# Side-chain substitutions in a minibinder for a bacterial TIR domain-containing protein

The target is a TIR domain-containing protein from Pseudomonas aeruginosa: MGFIDKADFEEVERKGDAAIKKWINDQLHGTSVTVVLVGATTDKSKWVKYEIEQSIERGNGILTIDISKIADLNGATTACCSLRVPGAPHYLWNKQDGRVNLGKWVEAAAKAAGKS

The starting binder has 93 residues: METLLELLIDFVRALRGLGKDASLTLKKADSSTDNYKEYEILDGDEPVAYLSPNDDGEYTLHAKIPDVYTKTKKRKGVHIVAPFDKSDLESLE

Backbone model:
Amino acid sequence: MGFIDKADFEEVERKGDAAIKKWINDQLHGTSVTVVLVGATTDKSKWVKYEIEQSIERGNGILTIDISKIADLNGATTACCSLRVPGAPHYLWNKQDGRVNLGKWVEAAAKAAGKS
Amino acid sequence: METLLELLIDFVRALRGLGKDASLTLKKADSSTDNYKEYEILDGDEPVAYLSPNDDGEYTLHAKIPDVYTKTKKRKGVHIVAPFDKSDLESLE
Repeated sequence: MGFIDKADFEEVERKGDAAIKKWINDQLHGTSVTVVLVGATTDKSKWVKYEIEQSIERGNGILTIDISKIADLNGATTACCSLRVPGAPHYLWNKQDGRVNLGKWVEAAAKAAGKS
Repeated sequence: METLLELLIDFVRALRGLGKDASLTLKKADSSTDNYKEYEILDGDEPVAYLSPNDDGEYTLHAKIPDVYTKTKKRKGVHIVAPFDKSDLESLE
């Protein structure tokens, strides 16, 4: 038997999607803004999509940040995936100086959602 | 080379007002009550983020930063969602 215990496997099957969804909603509880970091493959994660949907439903401010230009030794850029949230701002971490502006972006998202 | 962890450090620093450095460490989660978590990221002894495996063999980073301080606004909790490549974990080990 490899790295997964049979008992652990059976526990995961019984918890299923409902348990994962509950855990995600528990993590969202008490938050007012959701920041989605978008790289080349973010649009392929179903749980990222679910978290976005639940963030919208609870009225959180939402923003996306393109992080596809982080950590390339040669300075090369890659394509960011096309994931966007309608009505939410989209920022470029490197070109828009995210280290300086993150707080402002979060405040703007909260204000847009009526939570400032 | 920047990594997603360095970005998370910047997020924690900017949002929690910790000044120059957040001291983040990686710890393997030891509880089976949340099979969704595989690793925890701690600021000192406080968990601030989790890494969870997803269906496509990648990880998803989930962060909840409970106290956001700005000069003019109090913000409760910021949820951060990101895909996370397993190769980024090697920079923590």

The binder's seventh strand pairs with a target strand, forming backbone hydrogen bonds to target Val33, Val35 and Leu37. Binder Leu7 and Phe11, on the first helix, cover a hydrophobic target patch that includes Ile65, Trp93 and Leu102. Elsewhere the target offers the aromatic ring of Trp23 and the charges of Glu51 and Arg99.

All structures and outcomes here are computed, and none has been measured in a laboratory. Each design is built on and compared with the best so far, called the reference, which is initially the starting binder. Substitutions always refer to the binder.

## Glu38 to Lys, Asn54 to Leu, Lys76 to Arg and Pro83 to Ala

Glu38 has no stable partner, Asn54 grazes target Ser45, Lys76 forms a backbone hydrogen bond to target Ser32, and Pro83 rests against target Thr42. The predicted outcome of replacing them together is a gain, and this design becomes the reference.

In a shifted pose, Lys38 and Arg76 form salt bridges with target Glu10 and Glu107, Leu54 meets target Ile20 and Trp47, and Ala83 makes only glancing contact. Charge pairing and hydrophobic burial may both help, but no substitution can be credited alone.

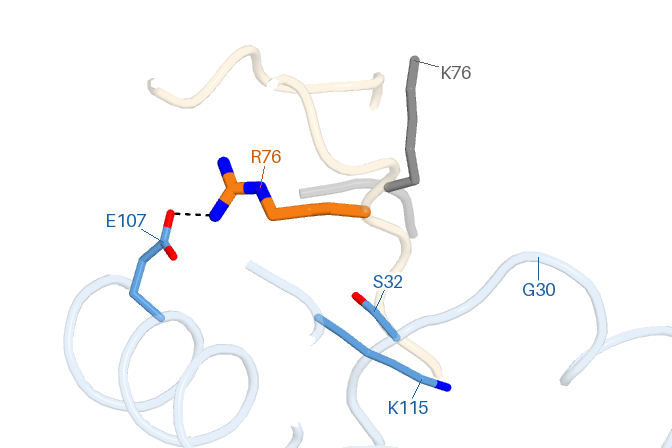
Lys76 to Arg, with the old side chain gray, the new one orange, and target Gly30, Ser32, Glu107 and Lys115 blue. These views use one predicted model apiece and draw its polar contacts as dashes; the text goes by what most predictions agree on, which may be fewer bonds.

## Leu5 to Ile

Leu5, in the first helix, makes no lasting target contact. Against the reference, isoleucine is predicted to leave binding about the same. Ile5 also lacks a partner, so rearranging this hydrophobic side chain probably matters little. Leu5 stays.

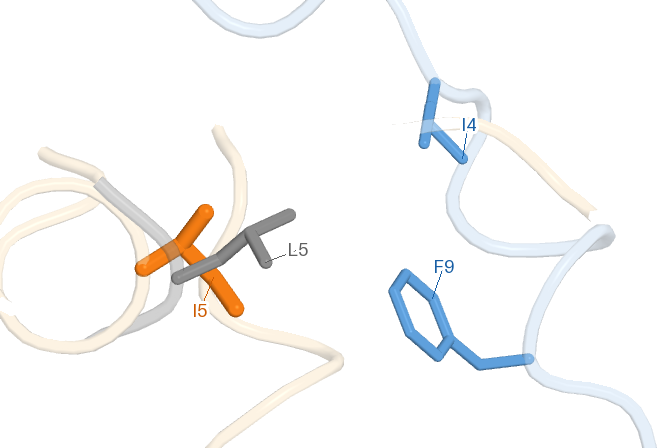
Leu5 to Ile, with target Ile4 and Phe9.

## Asp10 to Trp

Asp10, on the same helix, lies against target Arg99 in a salt bridge. Given tryptophan here, binding is expected to be essentially unaltered. The pose shifts, and Trp10 lies against target Trp93 and Arg99. Aromatic packing may compensate for the lost charge pair, and the reference stands.

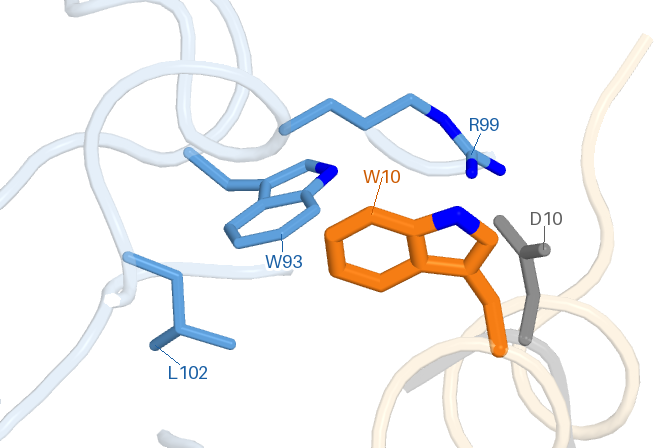
Asp10 to Trp, with target Trp93, Arg99 and Leu102.

## Glu58 to Gln, Lys64 to Leu, Ala83 to Tyr and Glu93 to Met

Glu58 hydrogen-bonds to target Ser45, and Lys64 to the backbone of target His29. Ala83 only brushes the target, and the terminal Glu93 is unengaged. Incorporating all four substitutions makes little difference to predicted affinity, and none is kept.

Gln58 preserves its hydrogen bond, Tyr83 fits against target Trp47, Val48 and Glu51, and Met93 reaches target Phe9. Leu64 cannot make lysine's hydrogen bond, and binder Phe11, Leu54 and Val81 lose some packing, so gains and losses may cancel.

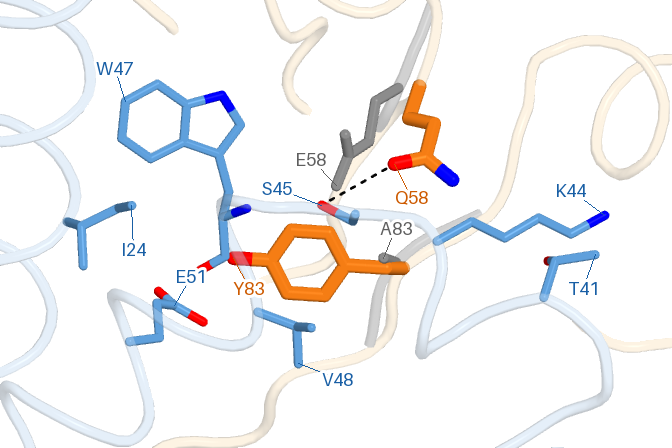
Ala83 to Tyr and Glu58 to Gln, with target residues including Ser45, Trp47, Val48 and Glu51.

## Tyr36 to Thr, Lys74 to Asp, Val78 to Trp and His79 to Val

Tyr36, Lys74 and Val78 touch target Trp23, Ser116 and Val35, respectively. His79 pairs with the target strand and hydrogen-bonds to target Glu51. In sum, the four substitutions are modelled as a neutral change, and the reference stands.

Thr36 still meets target Trp23, but Asp74 disengages, and Trp78 and Val79 only skim the target. The shifted pose brings binder Ala14 to target Arg99 and binder Tyr39 to target Ile4, which may offset the losses.

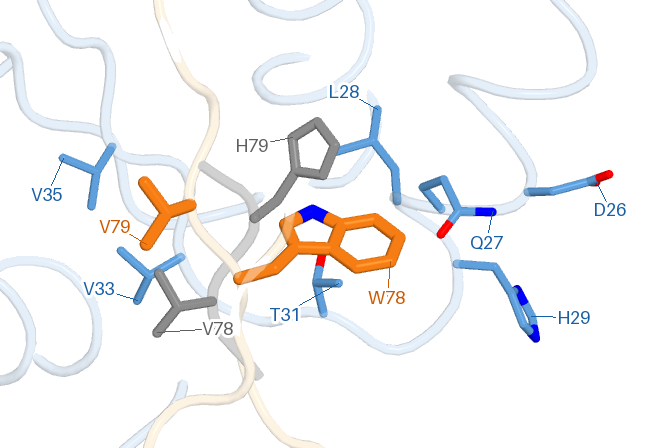
His79 to Val and Val78 to Trp, with target residues including Leu28, Thr31, Val33 and Val35.

## Leu24 to Gln

Leu24 sits in a loop, in marginal contact with target Phe3. With glutamine swapped in, the design ends up a weaker binder in the prediction and is set aside. Gln24 finds no partner, and the pose shifts. So faint a lost contact explains little, although leucine may help shape the loop.

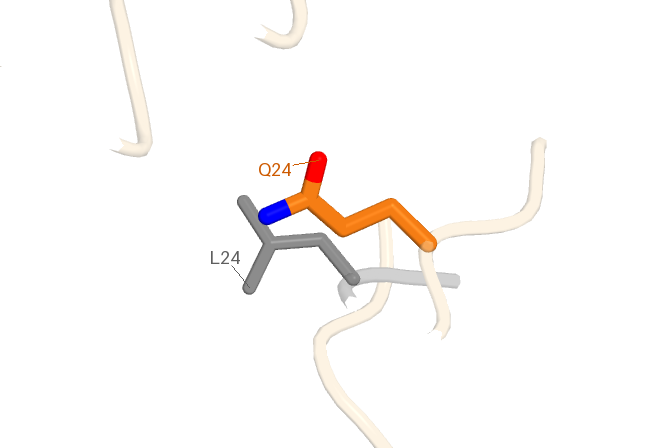
Leu24 to Gln, with no target residue near enough to show.

## Asn35 to Ala

The loop residue Asn35 lightly touches target Glu13 and Lys15. Relative to the reference, the computed outcome for alanine is a gain, and Ala35 is carried forward. It has no stable target contact, and none is added elsewhere, so the contacts do not explain the improvement.

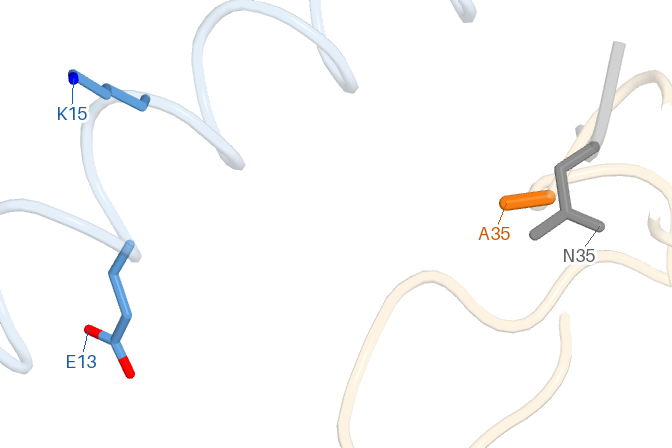
Asn35 to Ala, with target Glu13 and Lys15.

## Val68 to Pro

Val68 lies in the fifth strand without a target partner. Proline is predicted to make the design a poorer binder than the reference, so valine stays. Pro68 is equally unengaged. Because proline lacks an amide hydrogen and restricts the backbone, it may disturb the binder's own sheet.

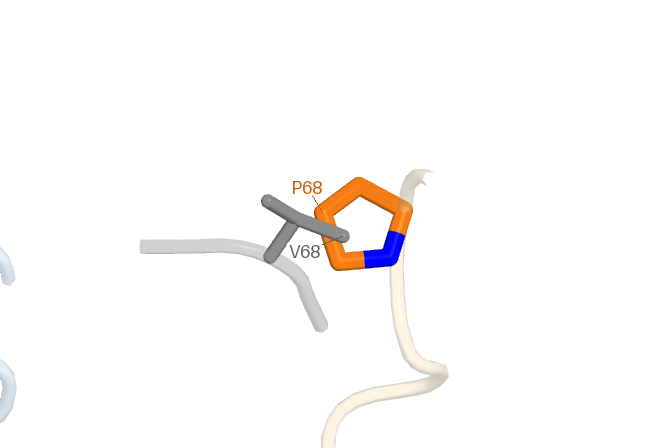
Val68 to Pro, with the old binder overlaid on the new pose and no target residue close enough to draw.

## Lys20 to Tyr, Lys37 to Arg, Ile80 to Val and Ala82 to Asp

Neither loop lysine has a persistent contact in the reference, whereas Ile80 and Ala82, on the pairing strand, both press against target Leu37. Given these substitutions, expected binding is greatly diminished, and all are discarded.

The binder can no longer be placed reliably, so its new contacts are unknown. Burying the charge of Asp82 beside a leucine is a plausible cause, but the other substitutions cannot be excluded.

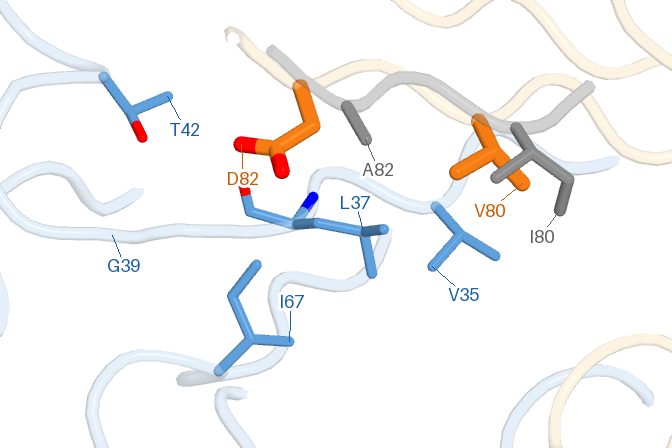
Ile80 to Val and Ala82 to Asp, with target residues including Val35, Leu37 and Ile67.

## Asp10 to Glu

Asp10 forms a salt bridge with target Arg99. Incorporating glutamate, longer by a methylene group, reduces predicted affinity, and aspartate is retained. Glu10 keeps the bridge and adds packing against the arginine, but the pose shifts and binder His62 leaves target Trp23. Holding the bridge with a longer side chain may compromise the fit elsewhere.

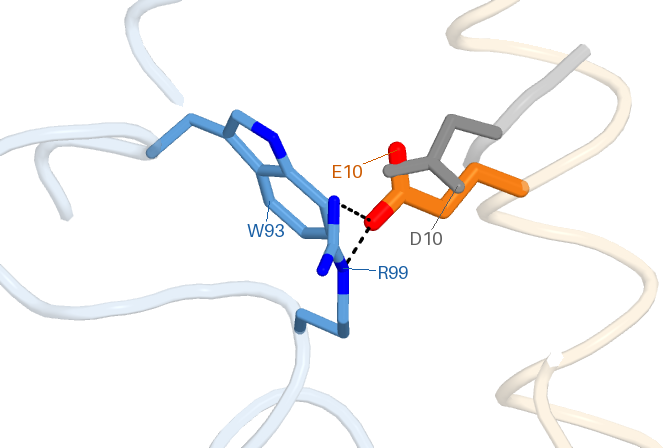
Asp10 to Glu, with target Trp93 and Arg99.

## Asp10 to Gln

Glutamine removes the charge that pairs Asp10 with target Arg99. The prediction amounts to a neutral change, and the reference stands. Gln10 has no lasting contact, while a shift in pose brings binder Leu26 and Tyr36 to target Phe3 and Val12. As with tryptophan, other contacts appear able to replace the salt bridge.

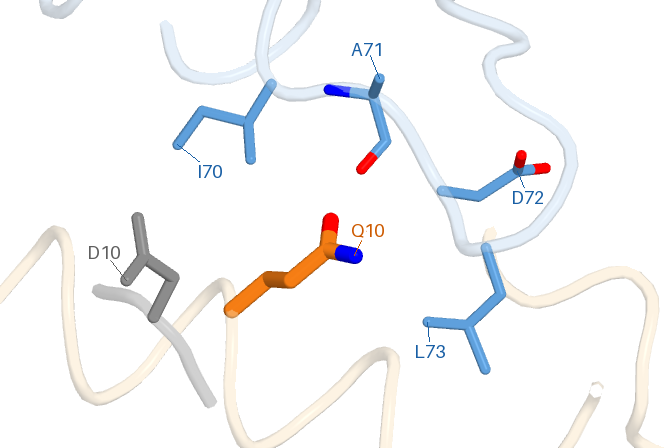
Asp10 to Gln, with the old binder overlaid on the new pose, and target Ile70, Ala71, Asp72 and Leu73.

## His79 to Arg

Besides pairing with the target strand, His79 touches target Leu28, Thr31 and Thr34 and hydrogen-bonds to target Glu51. With arginine swapped in, the design is predicted to be a stronger binder and becomes the reference.

Arg79 preserves the backbone pairing, lies along target Gln27, Leu28 and Thr34, and forms a salt bridge with target Glu51. A long side chain with a positive tip probably suits this mixed surface. The pose also shifts, bringing binder Leu4, Leu5 and Leu26 to the target's Phe3 and Ile4 region, which may contribute.

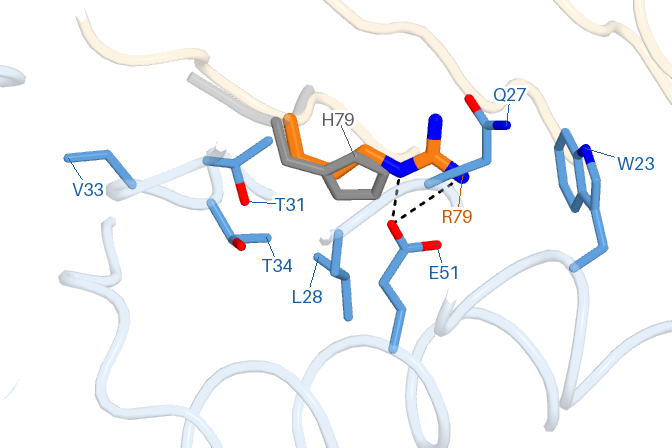
His79 to Arg, with target residues including Gln27, Leu28, Thr34 and Glu51.

## Phe11 to Trp

Phe11 nestles among target Val35, Leu37, Ile65, Trp93 and Leu102. The predicted outcome for tryptophan is a large loss, and phenylalanine stays. Trp11 retains part of this packing but no longer meets target Val35 or Ile65. The larger ring probably cannot seat as well in a pocket that fits phenylalanine.

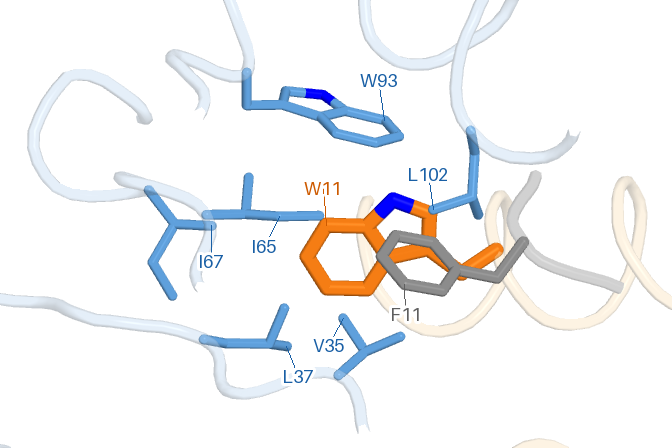
Phe11 to Trp, with target residues including Val35, Leu37, Ile65, Trp93 and Leu102.

## Tyr36 to Met, Tyr39 to Trp, Asp56 to Ile and Thr60 to Phe

Tyr36 rests on target Val12 and Trp23. Tyr39 and Asp56 hydrogen-bond to target Asp8 and Trp47, respectively, and Thr60 makes only light contact. Together the substitutions are predicted to leave a far poorer binder, and none is kept.

Met36 adds target Ile20, and Phe60 meets target Trp47 and Val48. However, Trp39 and Ile56, against target Phe3 and Phe9, lose those hydrogen bonds, and binder Asp55 loses backbone pairing with target Glu10 and Val12. The added hydrophobic contact may not repay these polar losses.

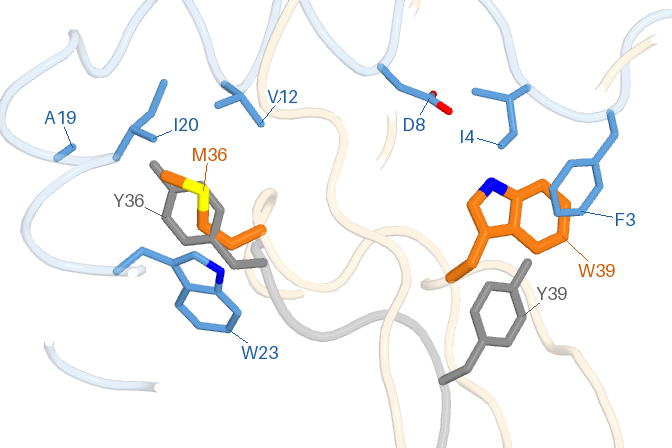
Tyr36 to Met and Tyr39 to Trp, with target residues including Phe3, Asp8, Val12 and Trp23.

## Ala35 to Arg, Tyr36 to Asn, Asp56 to Thr and Glu58 to Tyr

Among these loop residues, Ala35 grazes the target, Tyr36 and Asp56 both touch target Val12, and Glu58 hydrogen-bonds to target Ser45 and the backbone of target Lys46 and Trp47. Given all four substitutions, binding is expected to fall sharply, so the reference stands.

In the shifted pose, Arg35 remains peripheral, Asn36 keeps only target Trp23, Thr56 disengages, and Tyr58 leans on target Lys44. Losing the acidic residues' hydrogen bonds is a likely contributor, though no substitution is isolated.

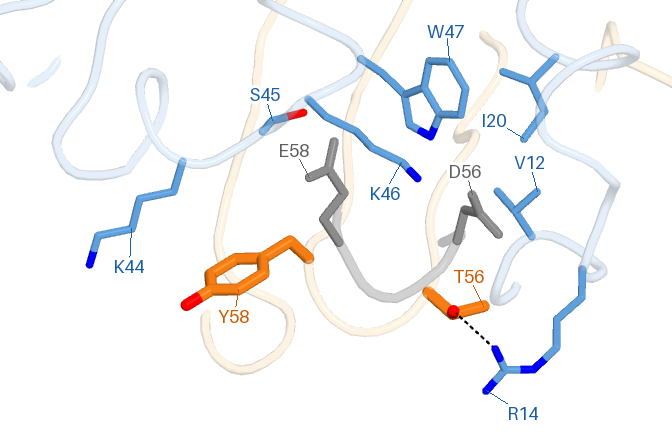
Glu58 to Tyr and Asp56 to Thr, with target residues including Val12, Lys44, Ser45 and Trp47.

## Leu54 to Met

Leu54, in the third strand, now sits against target Val12 and Trp23. Incorporating methionine greatly reduces predicted affinity, and leucine is retained. Met54 exchanges target Val12 for Trp47, the pose shifts, and binder Leu7 loses target Trp93. Branched leucine may set the binder's position better than flexible methionine, although the contacts only partly explain so large an effect.

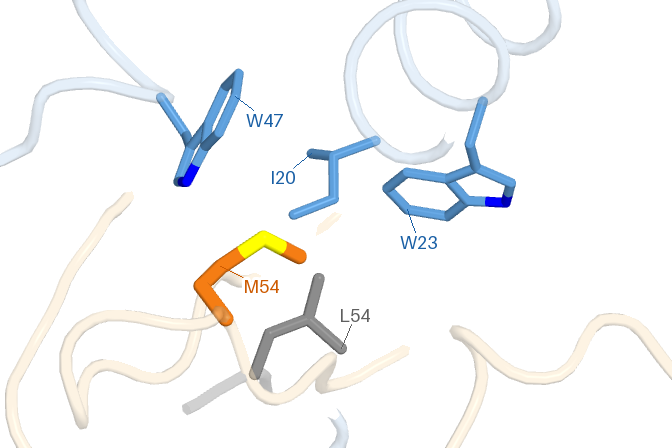
Leu54 to Met, with the old binder overlaid on the new pose, and target Ile20, Trp23 and Trp47.

## Tyr39 to Phe

Tyr39, in the second strand, touches target Phe3 and hydrogen-bonds to target Asp8. Removing its hydroxyl is computed to be a neutral change, and tyrosine stays. Phe39 lies against target Ile4 and Asp8, suggesting that the hydrogen bond is dispensable while the ring finds packing.

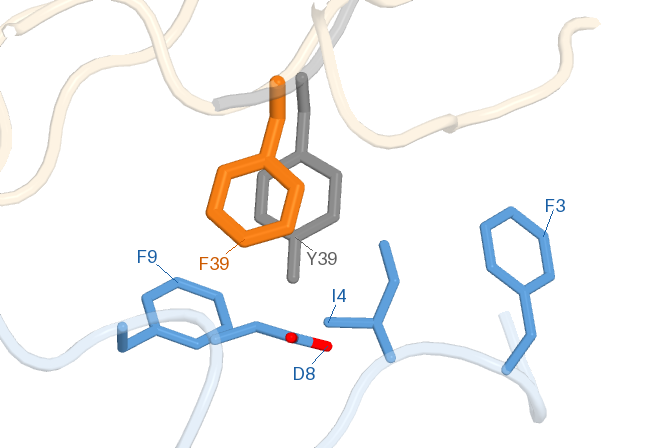
Tyr39 to Phe, with target Phe3, Ile4, Asp8 and Phe9.

## Glu2 to Phe

Glu2, just before the first helix, forms a salt bridge with target Arg99. With phenylalanine swapped in, predicted binding ends up stronger, and this design becomes the reference. Phe2 settles against target Phe3 and Leu73, while binder Leu4, Leu5 and Leu26 lose their contacts in that region. Covering this nonpolar patch is probably worth more than a peripheral charge pair.

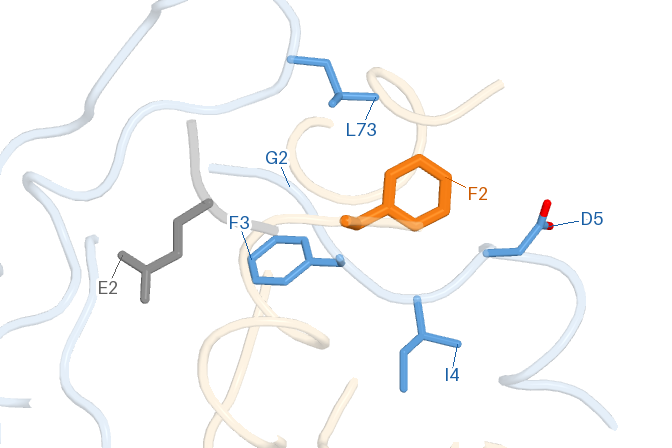
Glu2 to Phe, with the old binder overlaid on the new pose, and target residues including Phe3, Ile4 and Leu73.

## Val68 to Pro alongside Phe2

Val68 still has no target partner. Compared with the present reference, the predicted outcome for proline is a large loss, and it is discarded. Pro68 makes no stable contact, yet the pose shifts and binder Leu15 and Asp34 part from target Val106 and Trp23. A penalty in both backgrounds supports an indirect effect through the binder's fold.

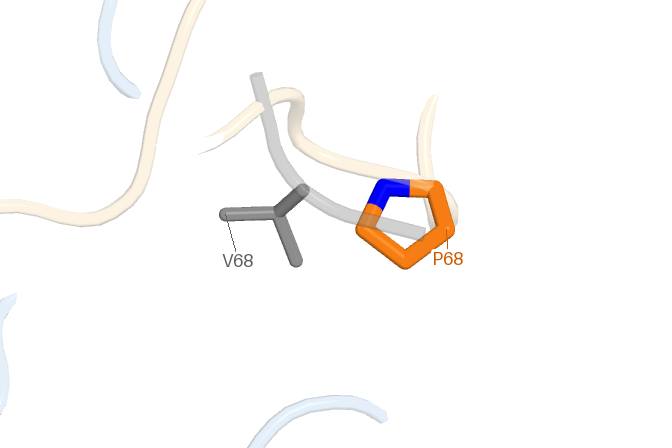
Val68 to Pro, with the old binder superposed on the new pose and no target residue within drawing range.

## The resulting design

The best design carries Glu2 to Phe, Asn35 to Ala, Glu38 to Lys, Asn54 to Leu, Lys76 to Arg, His79 to Arg and Pro83 to Ala. It is predicted to bind far better than the starting binder, and its interface is modelled with confidence.

Its sequence is: MFTLLELLIDFVRALRGLGKDASLTLKKADSSTDAYKKYEILDGDEPVAYLSPLDDGEYTLHAKIPDVYTKTKKRRGVRIVAAFDKSDLESLE

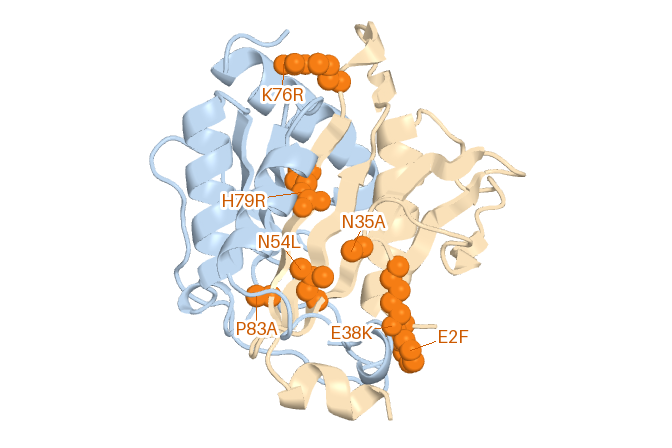
The final complex, with the target pale blue, the binder pale orange, and side chains that differ from the start as orange spheres.

## What this target wants from a binder

The predictions favor a binder strand, residues 78 to 82, that pairs with the target's backbone and places nonpolar side chains against target Leu37. Arginine is preferred at binder position 79, where it reaches target Glu51.

They also favor hydrophobic side chains of particular shapes: binder Phe11 in the pocket around target Ile65 and Leu102, binder Leu54 against target Val12 and Trp23, and binder Phe2 against target Phe3 and Leu73. Alanine is preferred to asparagine at binder position 35, for unclear reasons. Binder Tyr36, Lys38, Asp56 and Glu58 supply packing and polar contacts, though their support comes only from grouped substitutions. Salt bridges to target Arg99 and the hydroxyl of binder Tyr39 appear replaceable.

Within the binder, the predictions disfavor tryptophan at 11, methionine at 54 and glutamate at 10, as well as glutamine at 24 and proline at 68, where there is little or no direct contact. More tentatively, they argue against placing a charge beside target Leu37 or giving up the loop hydrogen bonds around target Trp47.